# Designing a nanobody against Phage Tail Protein X

The nanobody studied here covers a patch of helices and loops on Phage Tail Protein X from Chitinophagaceae, where oily side chains lie beside aspartates and an arginine. All structures and binding effects below are computed rather than measured, and remain predictions however plausible they look.

Target sequence: MPDNIRQYTTIGGERWDSIATARYGDPFKMGDLIAANPDIPFYDVFPQGVIVNVPIIEKVEVKTSLEQSVPWKQ

Starting nanobody: QVQLQESGGGLVQAGGSLRLSCAASGYTFGILAMGWYRQAPGKEREFVAAINKYGTTYYADSVKGRFTISRDNAKNTVYLQMNSLKPEDTAVYYCAALVYGRGVRKYWGQGTQVTVSS

Co-folded model of the target and the binder:
Amino acid sequence: MPDNIRQYTTIGGERWDSIATARYGDPFKMGDLIAANPDIPFYDVFPQGVIVNVPIIEKVEVKTSLEQSVPWKQ
Amino acid sequence: QVQLQESGGGLVQAGGSLRLSCAASGYTFGILAMGWYRQAPGKEREFVAAINKYGTTYYADSVKGRFTISRDNAKNTVYLQMNSLKPEDTAVYYCAALVYGRGVRKYWGQGTQVTVSS
Repeated sequence: MPDNIRQYTTIGGERWDSIATARYGDPFKMGDLIAANPDIPFYDVFPQGVIVNVPIIEKVEVKTSLEQSVPWKQ
Repeated sequence: QVQLQESGGGLVQAGGSLRLSCAASGYTFGILAMGWYRQAPGKEREFVAAINKYGTTYYADSVKGRFTISRDNAKNTVYLQMNSLKPEDTAVYYCAALVYGRGVRKYWGQGTQVTVSS
């Protein structure tokens, strides 16, 4: 099941790490982005108009940050 | 494969400072980013700070303004300067490296304990 993948169309100037930070709060998760987009070349800087698959990474945790505190505690 | 070695942890009083180091060895050519995570007892490992191969830095909101990540290009070493330390910064700090090759792989150090006493 291709669960919970959202698409993002680049405006130009992004990097894999900046997209990961915006979406996940963690630039190291750019690895998950790259793996979800095997047909996209490894750009140092994205041009405008590239459609990037952005998987939703489910977390099961209790957080003290501003993010969700979904009780399924997750 | 990449090996990561942390150092610089220890016990410090609140308001104090520590500087962590992480030296990378092995296949360092493919390193895209290096940085730090931390894990307190009973909590998940959380992102702290990172620096990519271009020098761009990233920080978790909880440490912005207090922690500074930097890199020594000649030594494949990153540093985490931790100022204004608080008891909630107490954790094992893990160095991490993200390496590009046939795929993207993350490597971890063994961790170094930081304890901030009130």

Numbering is sequential along each chain, with no antibody scheme. The binder meets the target with its framework and three variable loops, CDR1 to CDR3. Each round makes substitutions in the current lead, the best design so far. Substituted residues are always the binder's, and the partners they touch are the target's.

Round 1. Problem: Ala33 in CDR1 grazes target Phe28, and Ala96 in CDR3 rests against it. What do A33P and A96G do? Solution: Computed binding is essentially unchanged, so the starting design stays. Pro33 reaches Met30, Gly96 nearly loses Phe28, and binder Tyr58 gains a hydrogen bond to Arg15. Gains and losses may cancel.

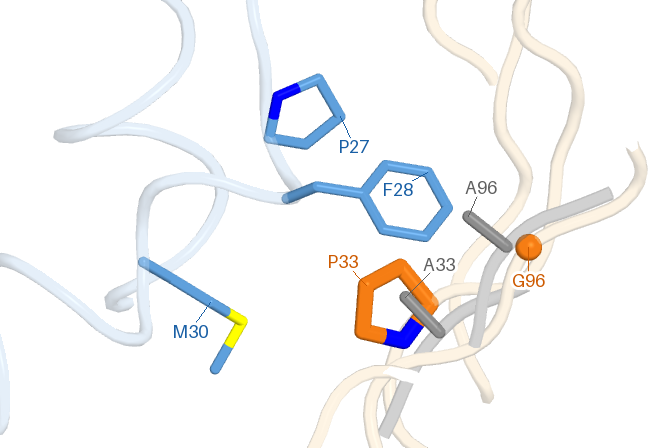
A33P and A96G near Pro27, Phe28 and Met30, with old side chains gray, new ones orange and target residues blue. Only one of the repeated predictions is pictured each time, with dashes for its possible hydrogen bonds; the text counts only contacts that most of the models share.

Round 2. Problem: In CDR2, Asn52 hydrogen-bonds to target Asp17, while Tyr54 touches Arg15 and hydrogen-bonds to Asp44. Lys106 in CDR3 lies against Phe28. How do N52S, Y54E and K106L fare? Solution: They are predicted to boost binding and are kept. Ser52 scarcely reaches Asp17, and Glu54 sits near the like charges of Asp17 and Asp44, so neither explains the gain. Oily Leu106 may suit Phe28, and new contacts from binder Tyr58 to Arg15, Leu98 to Gly31 and Tyr100 to Ile34 may contribute.

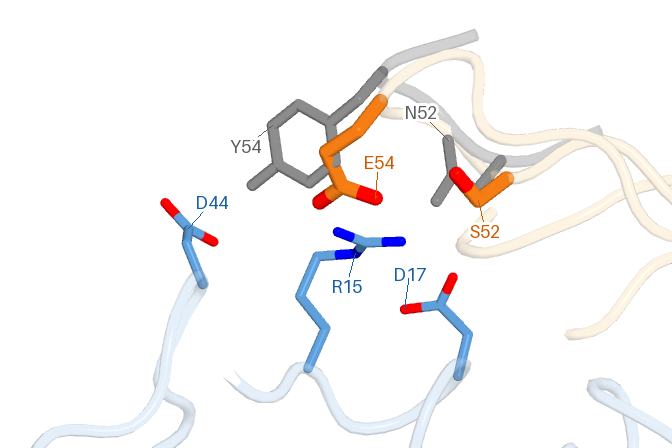
Y54E and N52S beside target Arg15, Asp17 and Asp44.

Round 3. Problem: Leu32 touches target Met30 and Phe42, Glu54 lies near Asp17 and Asp44, and Tyr100 meets Ile34 and Phe42. What follows from L32K, E54R and Y100L? Solution: The predicted effect is strongly negative, and no reliable binding arrangement emerges. Putting lysine's charge against an oily surface is one possible cause.

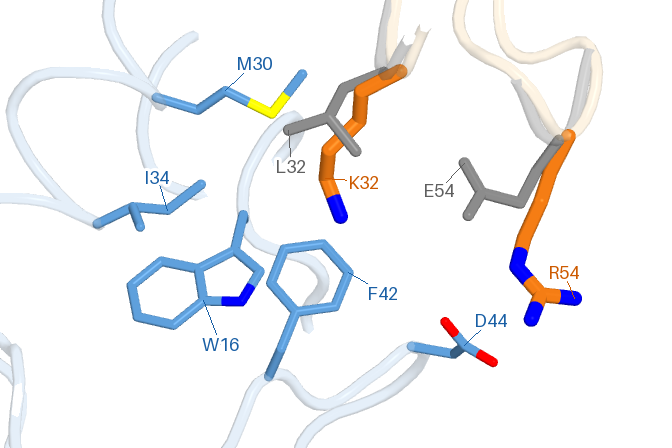
E54R and L32K laid onto the earlier pose, near target Met30, Phe42 and Asp44.

Round 4. Problem: Thr56 in CDR2 hydrogen-bonds to target Arg15, and Leu98 in CDR3 covers Phe28, Met30 and Gly31. What about T56H and L98Y? Solution: Computed binding goes down sharply. The nanobody sits differently, with His56 meeting Asp32 and Ile57, and Tyr98 against Ile34. The larger rings may not fit the original arrangement.

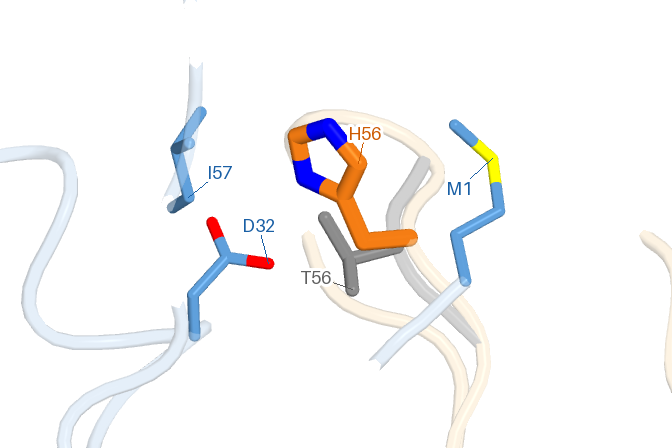
T56H near target Met1, Asp32 and Ile57, with the old binder laid onto the new pose.

Round 5. Problem: Thr56 and Tyr58 both hydrogen-bond to target Arg15, and Tyr58 also bonds to Asp17 while lying across Thr21 and Pro27. Ala97 brushes Phe28. What do T56R, Y58R and A97K bring? Solution: The variant is expected to be a much weaker binder and cannot be placed with confidence. Losing the ring and adding positive charges near target Arg15 could both hurt.

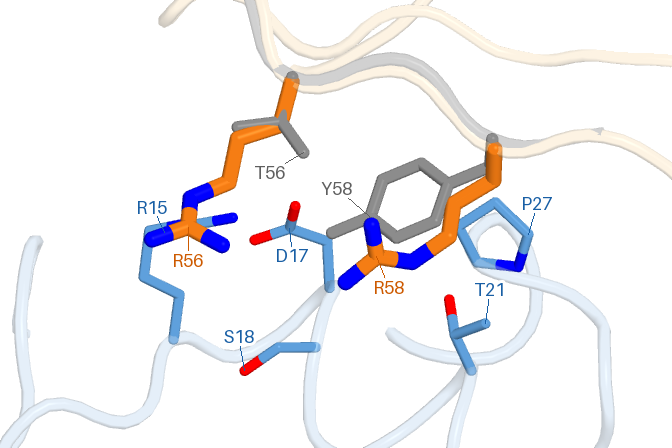
Y58R and T56R laid onto the earlier pose, near target Arg15, Asp17 and Pro27.

Round 6. Problem: Ala33 and Leu106 both touch target Phe28 in the current lead. How does it respond to A33L and L106Q? Solution: Computed binding goes up, and both substitutions carry forward. Leu33 spans Pro27 and Phe28, while Gln106 stays against Phe28. The binder shifts, giving Glu54 a salt bridge to target Arg15 and moving it away from Asp17, though Thr56 and Tyr58 lose their bonds to Arg15. Fuller hydrophobic packing and better charge pairing may share the credit.

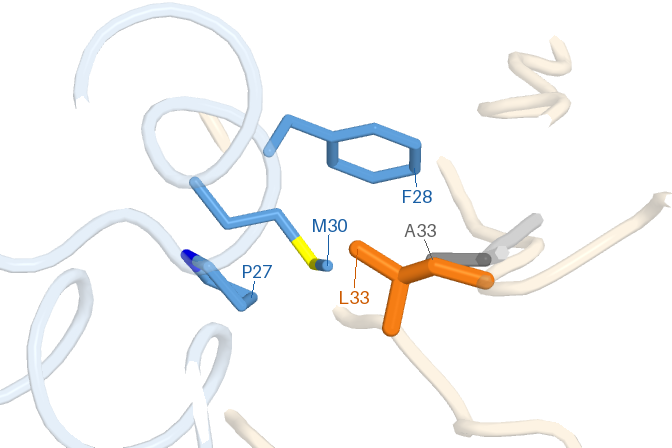
A33L beside target Pro27, Phe28 and Met30.

Round 7. Problem: Ser52 skims target Asp17, and Ala97 skims Phe28. Tyr58 hydrogen-bonds to Asp17 and the Ser18 backbone. What happens with S52D, Y58F and A97G? Solution: The design is predicted to bind worse. Phe58 keeps most ring contacts but lacks the hydroxyl for those bonds, a likely cost. Asp52 replaces binder Glu54 in the salt bridge to Arg15, but may be repelled by Asp17.

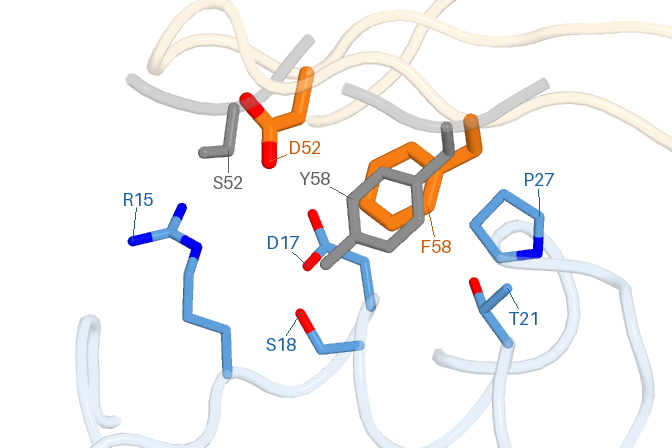
Y58F and S52D near target Arg15, Asp17 and Ser18.

Round 8. Problem: Gly30 has no steady partner, Leu33 covers target Pro27 and Phe28, and Gln106 touches Phe28. Where do G30S, L33G and Q106L lead? Solution: They are predicted to diminish binding greatly, leaving no dependable complex. An earlier lead tolerated Leu106, so suspicion falls on removing the side chain at 33.

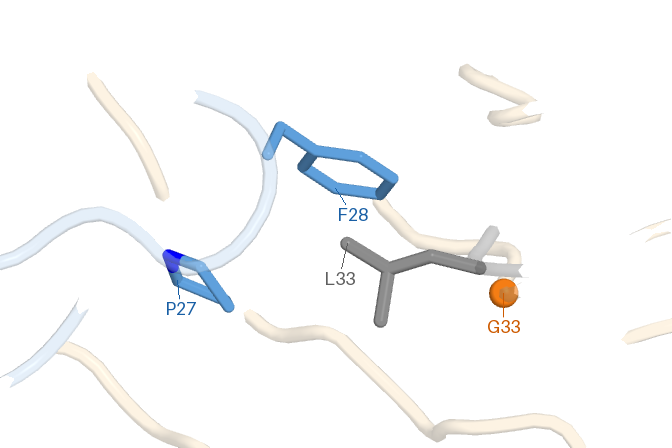
L33G beside target Pro27 and Phe28.

Round 9. Problem: Gly35 only just reaches target Phe28, while Gln106 leans on it. What is the effect of G35D and Q106R? Solution: Computed binding goes far down, and the binder's placement becomes uncertain. Burying charge beside this ring is probably costly, perhaps especially at 35, since the starting design accommodates lysine at 106.

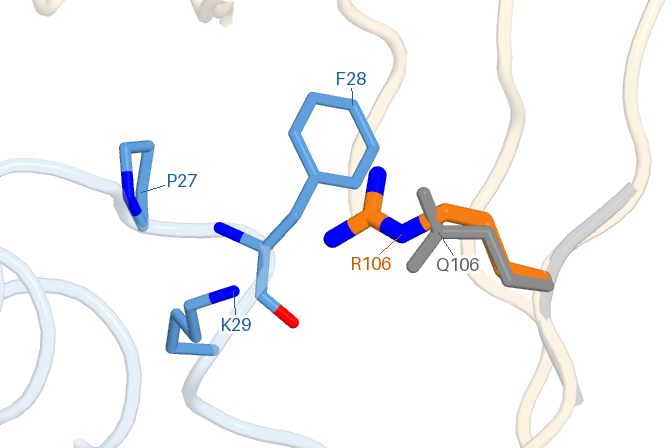
Q106R laid onto the earlier pose, near target Pro27, Phe28 and Lys29.

Round 10. Problem: Leu32 touches target Phe42, Ala50 touches Phe28, and Tyr58 spans Asp17, Ser18, Thr21 and Pro27. How do L32F, A50P and Y58S perform? Solution: A far weaker binder is expected, with no trustworthy arrangement. Serine is probably too small to replace tyrosine, and proline may distort the CDR2 backbone.

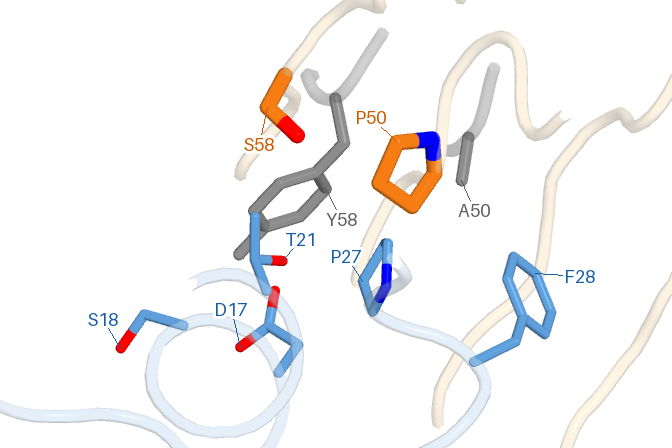
Y58S and A50P near target Asp17, Pro27 and Phe28.

Round 11. Problem: Glu54 pairs with target Arg15 near Asp44, Tyr100 touches Phe42, and Arg105 has no lasting contact. What comes of E54Y, Y100R and R105E? Solution: The predicted effect is about neutral, so the current lead stands. Tyr54 touches Arg15 and hydrogen-bonds to Asp44, possibly a fair trade for the salt bridge. Arg100 maintains contact with Phe42.

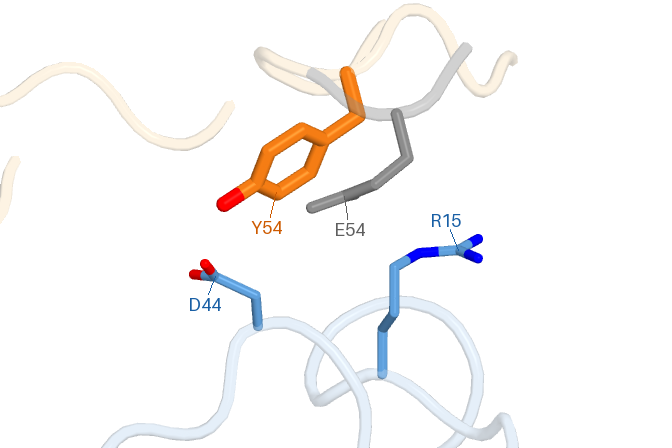
E54Y beside target Arg15 and Asp44.

Round 12. Problem: Tyr58 bonds to target Asp17 and Ser18, and Leu98 sits against Phe28 and Met30. What do Y58R and L98H change? Solution: The variant is predicted to bind much worse and finds no convincing position. Arginine could in principle pair with Asp17, but may not reproduce tyrosine's fit, and polar histidine may suit the oily patch poorly.

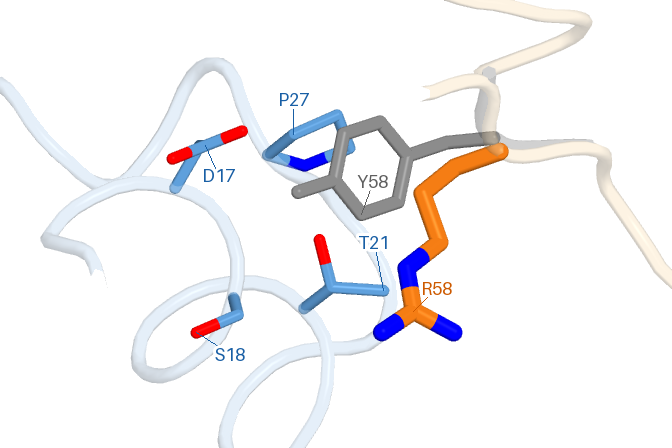
Y58R laid onto the earlier pose, near target Asp17, Ser18, Thr21 and Pro27.

Round 13. Problem: Within CDR2, Ala50 meets target Phe28, Glu54 pairs with Arg15, and Tyr58 bonds to Asp17 and Ser18. What about A50L, E54D and Y58Q? Solution: The predicted effect is large and negative. Without a reliable complex, crowding at 50 and loss of the ring at 58 are only candidate explanations.

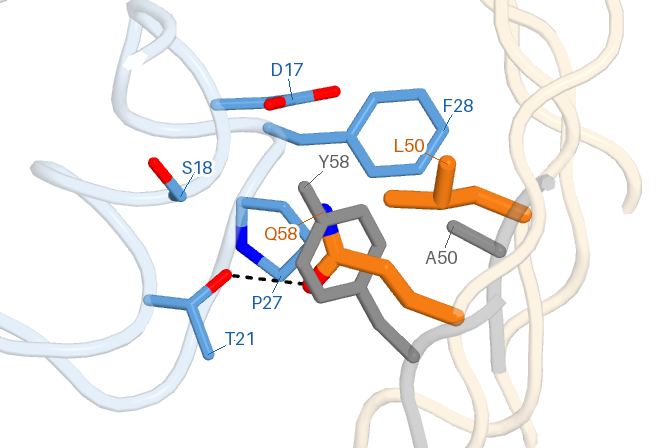
Y58Q and A50L near target Asp17, Pro27 and Phe28.

Round 14. Problem: Leu32 contacts target Phe42, Tyr58 bonds to Asp17 and Ser18, and Gln106 contacts Phe28. How do L32W, Y58W and Q106M compare? Solution: Computed binding goes down. Trp32 spreads over Arg15, Met30, Phe42 and Asp44 and bonds to Asp17, while Met106 keeps Phe28. Trp58 hydrogen-bonds to Thr21 instead of Asp17 and Ser18. Broader contact may not repay the loss of tyrosine's bonds.

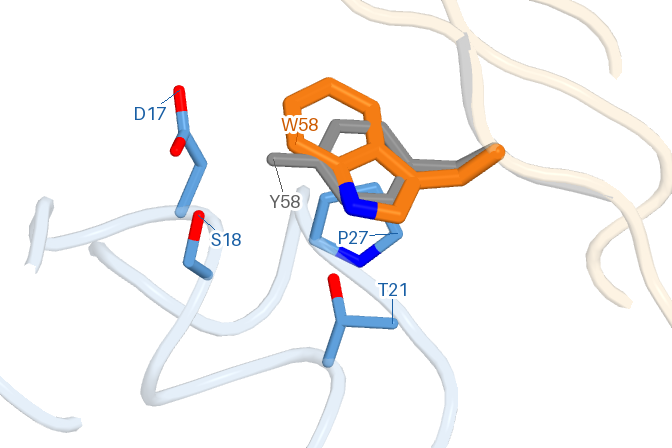
Y58W near target Asp17, Ser18 and Thr21, with the old binder laid onto the new pose.

Round 15. Problem: Leu33 covers target Pro27 and Phe28, Tyr58 reaches Asp17, Ser18, Thr21 and Pro27, and Tyr100 meets Phe42. What follows from L33R, Y58I and Y100M? Solution: The set is predicted to diminish binding severely, and the interface is left uncertain. Arginine may be unwelcome among oily partners, and isoleucine offers neither ring nor hydroxyl.

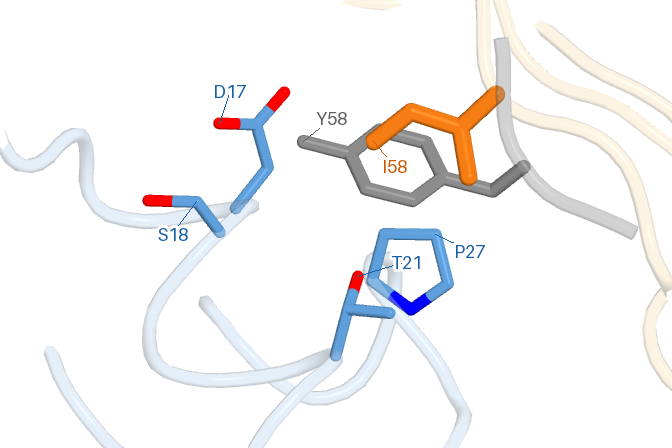
Y58I beside target Asp17, Ser18, Thr21 and Pro27.

Round 16. Problem: Tyr58 bonds to target Asp17 and Ser18, while Leu98 and Gln106 flank Phe28. What happens with Y58L, L98Y and Q106Y? Solution: This design is expected to be a much weaker binder, with no credible placement. Leucine cannot make those bonds, and the new tyrosines may crowd Phe28.

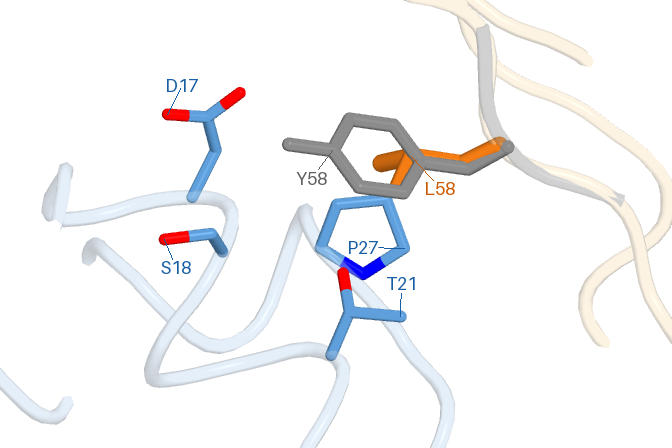
Y58L laid onto the earlier pose, near target Asp17, Ser18, Thr21 and Pro27.

Round 17. Problem: Leu32 meets target Phe42, Tyr58 bonds to Asp17 and Ser18, and Val104 in CDR3 touches Gly31 and Ile34. How do L32W, Y58N and V104Y fare? Solution: Computed binding goes down steeply. Trp32 again spreads widely and bonds to Asp17, but Asn58 retains only Thr21 and Pro27, and Tyr104 loses Ile34. These losses may dominate, or tryptophan may itself fit poorly.

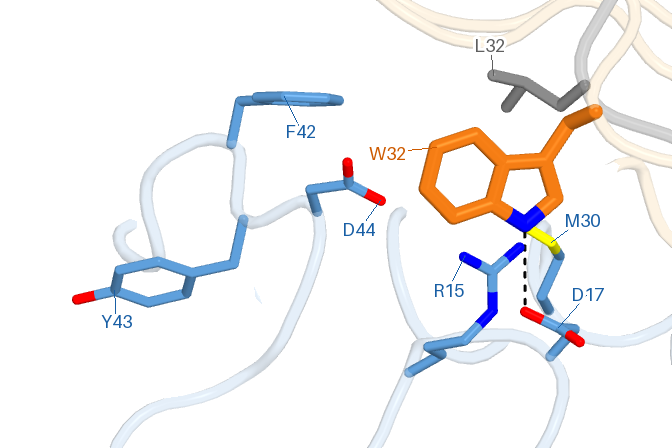
L32W among target Arg15, Asp17, Met30, Phe42 and Asp44.

Round 18. Problem: Ser52 grazes target Asp17, Leu98 touches Phe28 and Met30, and Tyr100 meets Phe42. What do S52N, L98I and Y100R do? Solution: The variant is predicted to bind better and becomes the current lead. Asn52 regains its hydrogen bond to Asp17, Ile98 and Arg100 keep their predecessors' partners, and binder Leu33 adds Met30, although Glu54 loses its salt bridge. The restored bond and adjusted packing are plausible causes, but neither is tested alone.

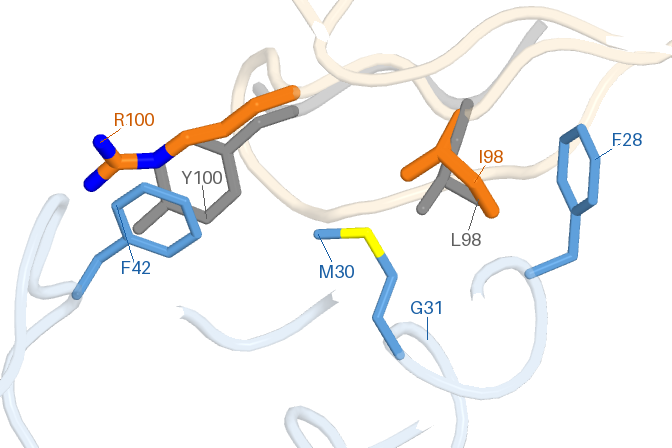
L98I and Y100R near target Phe28, Met30 and Phe42.

Round 19. Problem: Asn52 and Tyr58 both hydrogen-bond to target Asp17, and Arg100 rests on Phe42. What comes of N52Y, Y58L and R100L? Solution: The predicted effect is strongly negative, so the current lead stays. No reliable complex emerges, possibly because both residues holding Asp17 are replaced.

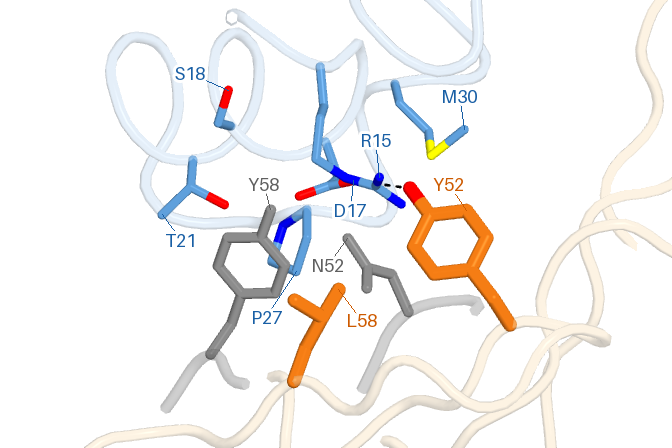
Y58L and N52Y laid onto the earlier pose, near target Arg15, Asp17 and Pro27.

The best design comes from round 18 and differs from the start by A33L, Y54E, L98I, Y100R and K106Q. It is predicted to bind far better than the start, through a confidently modelled interface.

Final nanobody: QVQLQESGGGLVQAGGSLRLSCAASGYTFGILLMGWYRQAPGKEREFVAAINKEGTTYYADSVKGRFTISRDNAKNTVYLQMNSLKPEDTAVYYCAAIVRGRGVRQYWGQGTQVTVSS

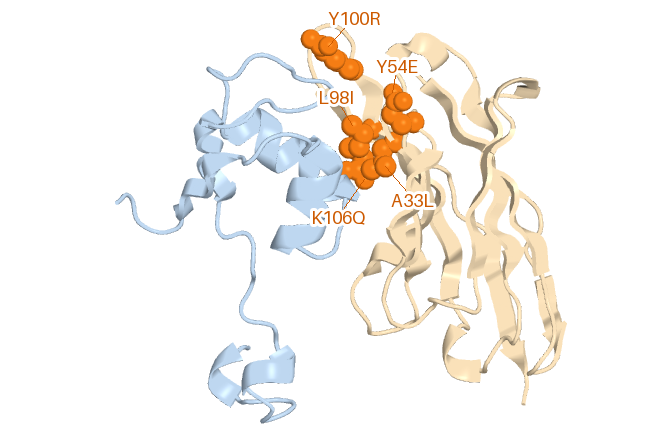
The final complex, with the target pale blue, the binder pale orange and side chains that differ from the start as orange spheres.

The predictions favor a snug, uncharged enclosure for target Phe28. Binder Leu33 and Ile98 cover it and Met30 with medium-sized oily side chains, alongside small Ala50 and Ala96 and neutral Gln106. Framework Phe47 and Tyr37, never varied, complete the enclosure and also meet target Asp26. Nearby, binder Leu32 and Arg100 touch target Phe42, and Val104 touches Ile34.

On the polar side, the predictions favor binder Asn52 and Tyr58 hydrogen-bonding to target Asp17, with the tyrosine ring against Thr21 and Pro27. Every variant replacing Tyr58 is predicted to bind worse, though each carries other substitutions too. Binder positions 54 and 100 seem more forgiving, accepting glutamate or tyrosine and tyrosine or arginine, respectively. As far as grouped substitutions can show, the changes to avoid are losing Tyr58, placing charge at 32, 33 or 35, stripping the side chain from 33, enlarging 50, and putting bulky rings at 32 or 98.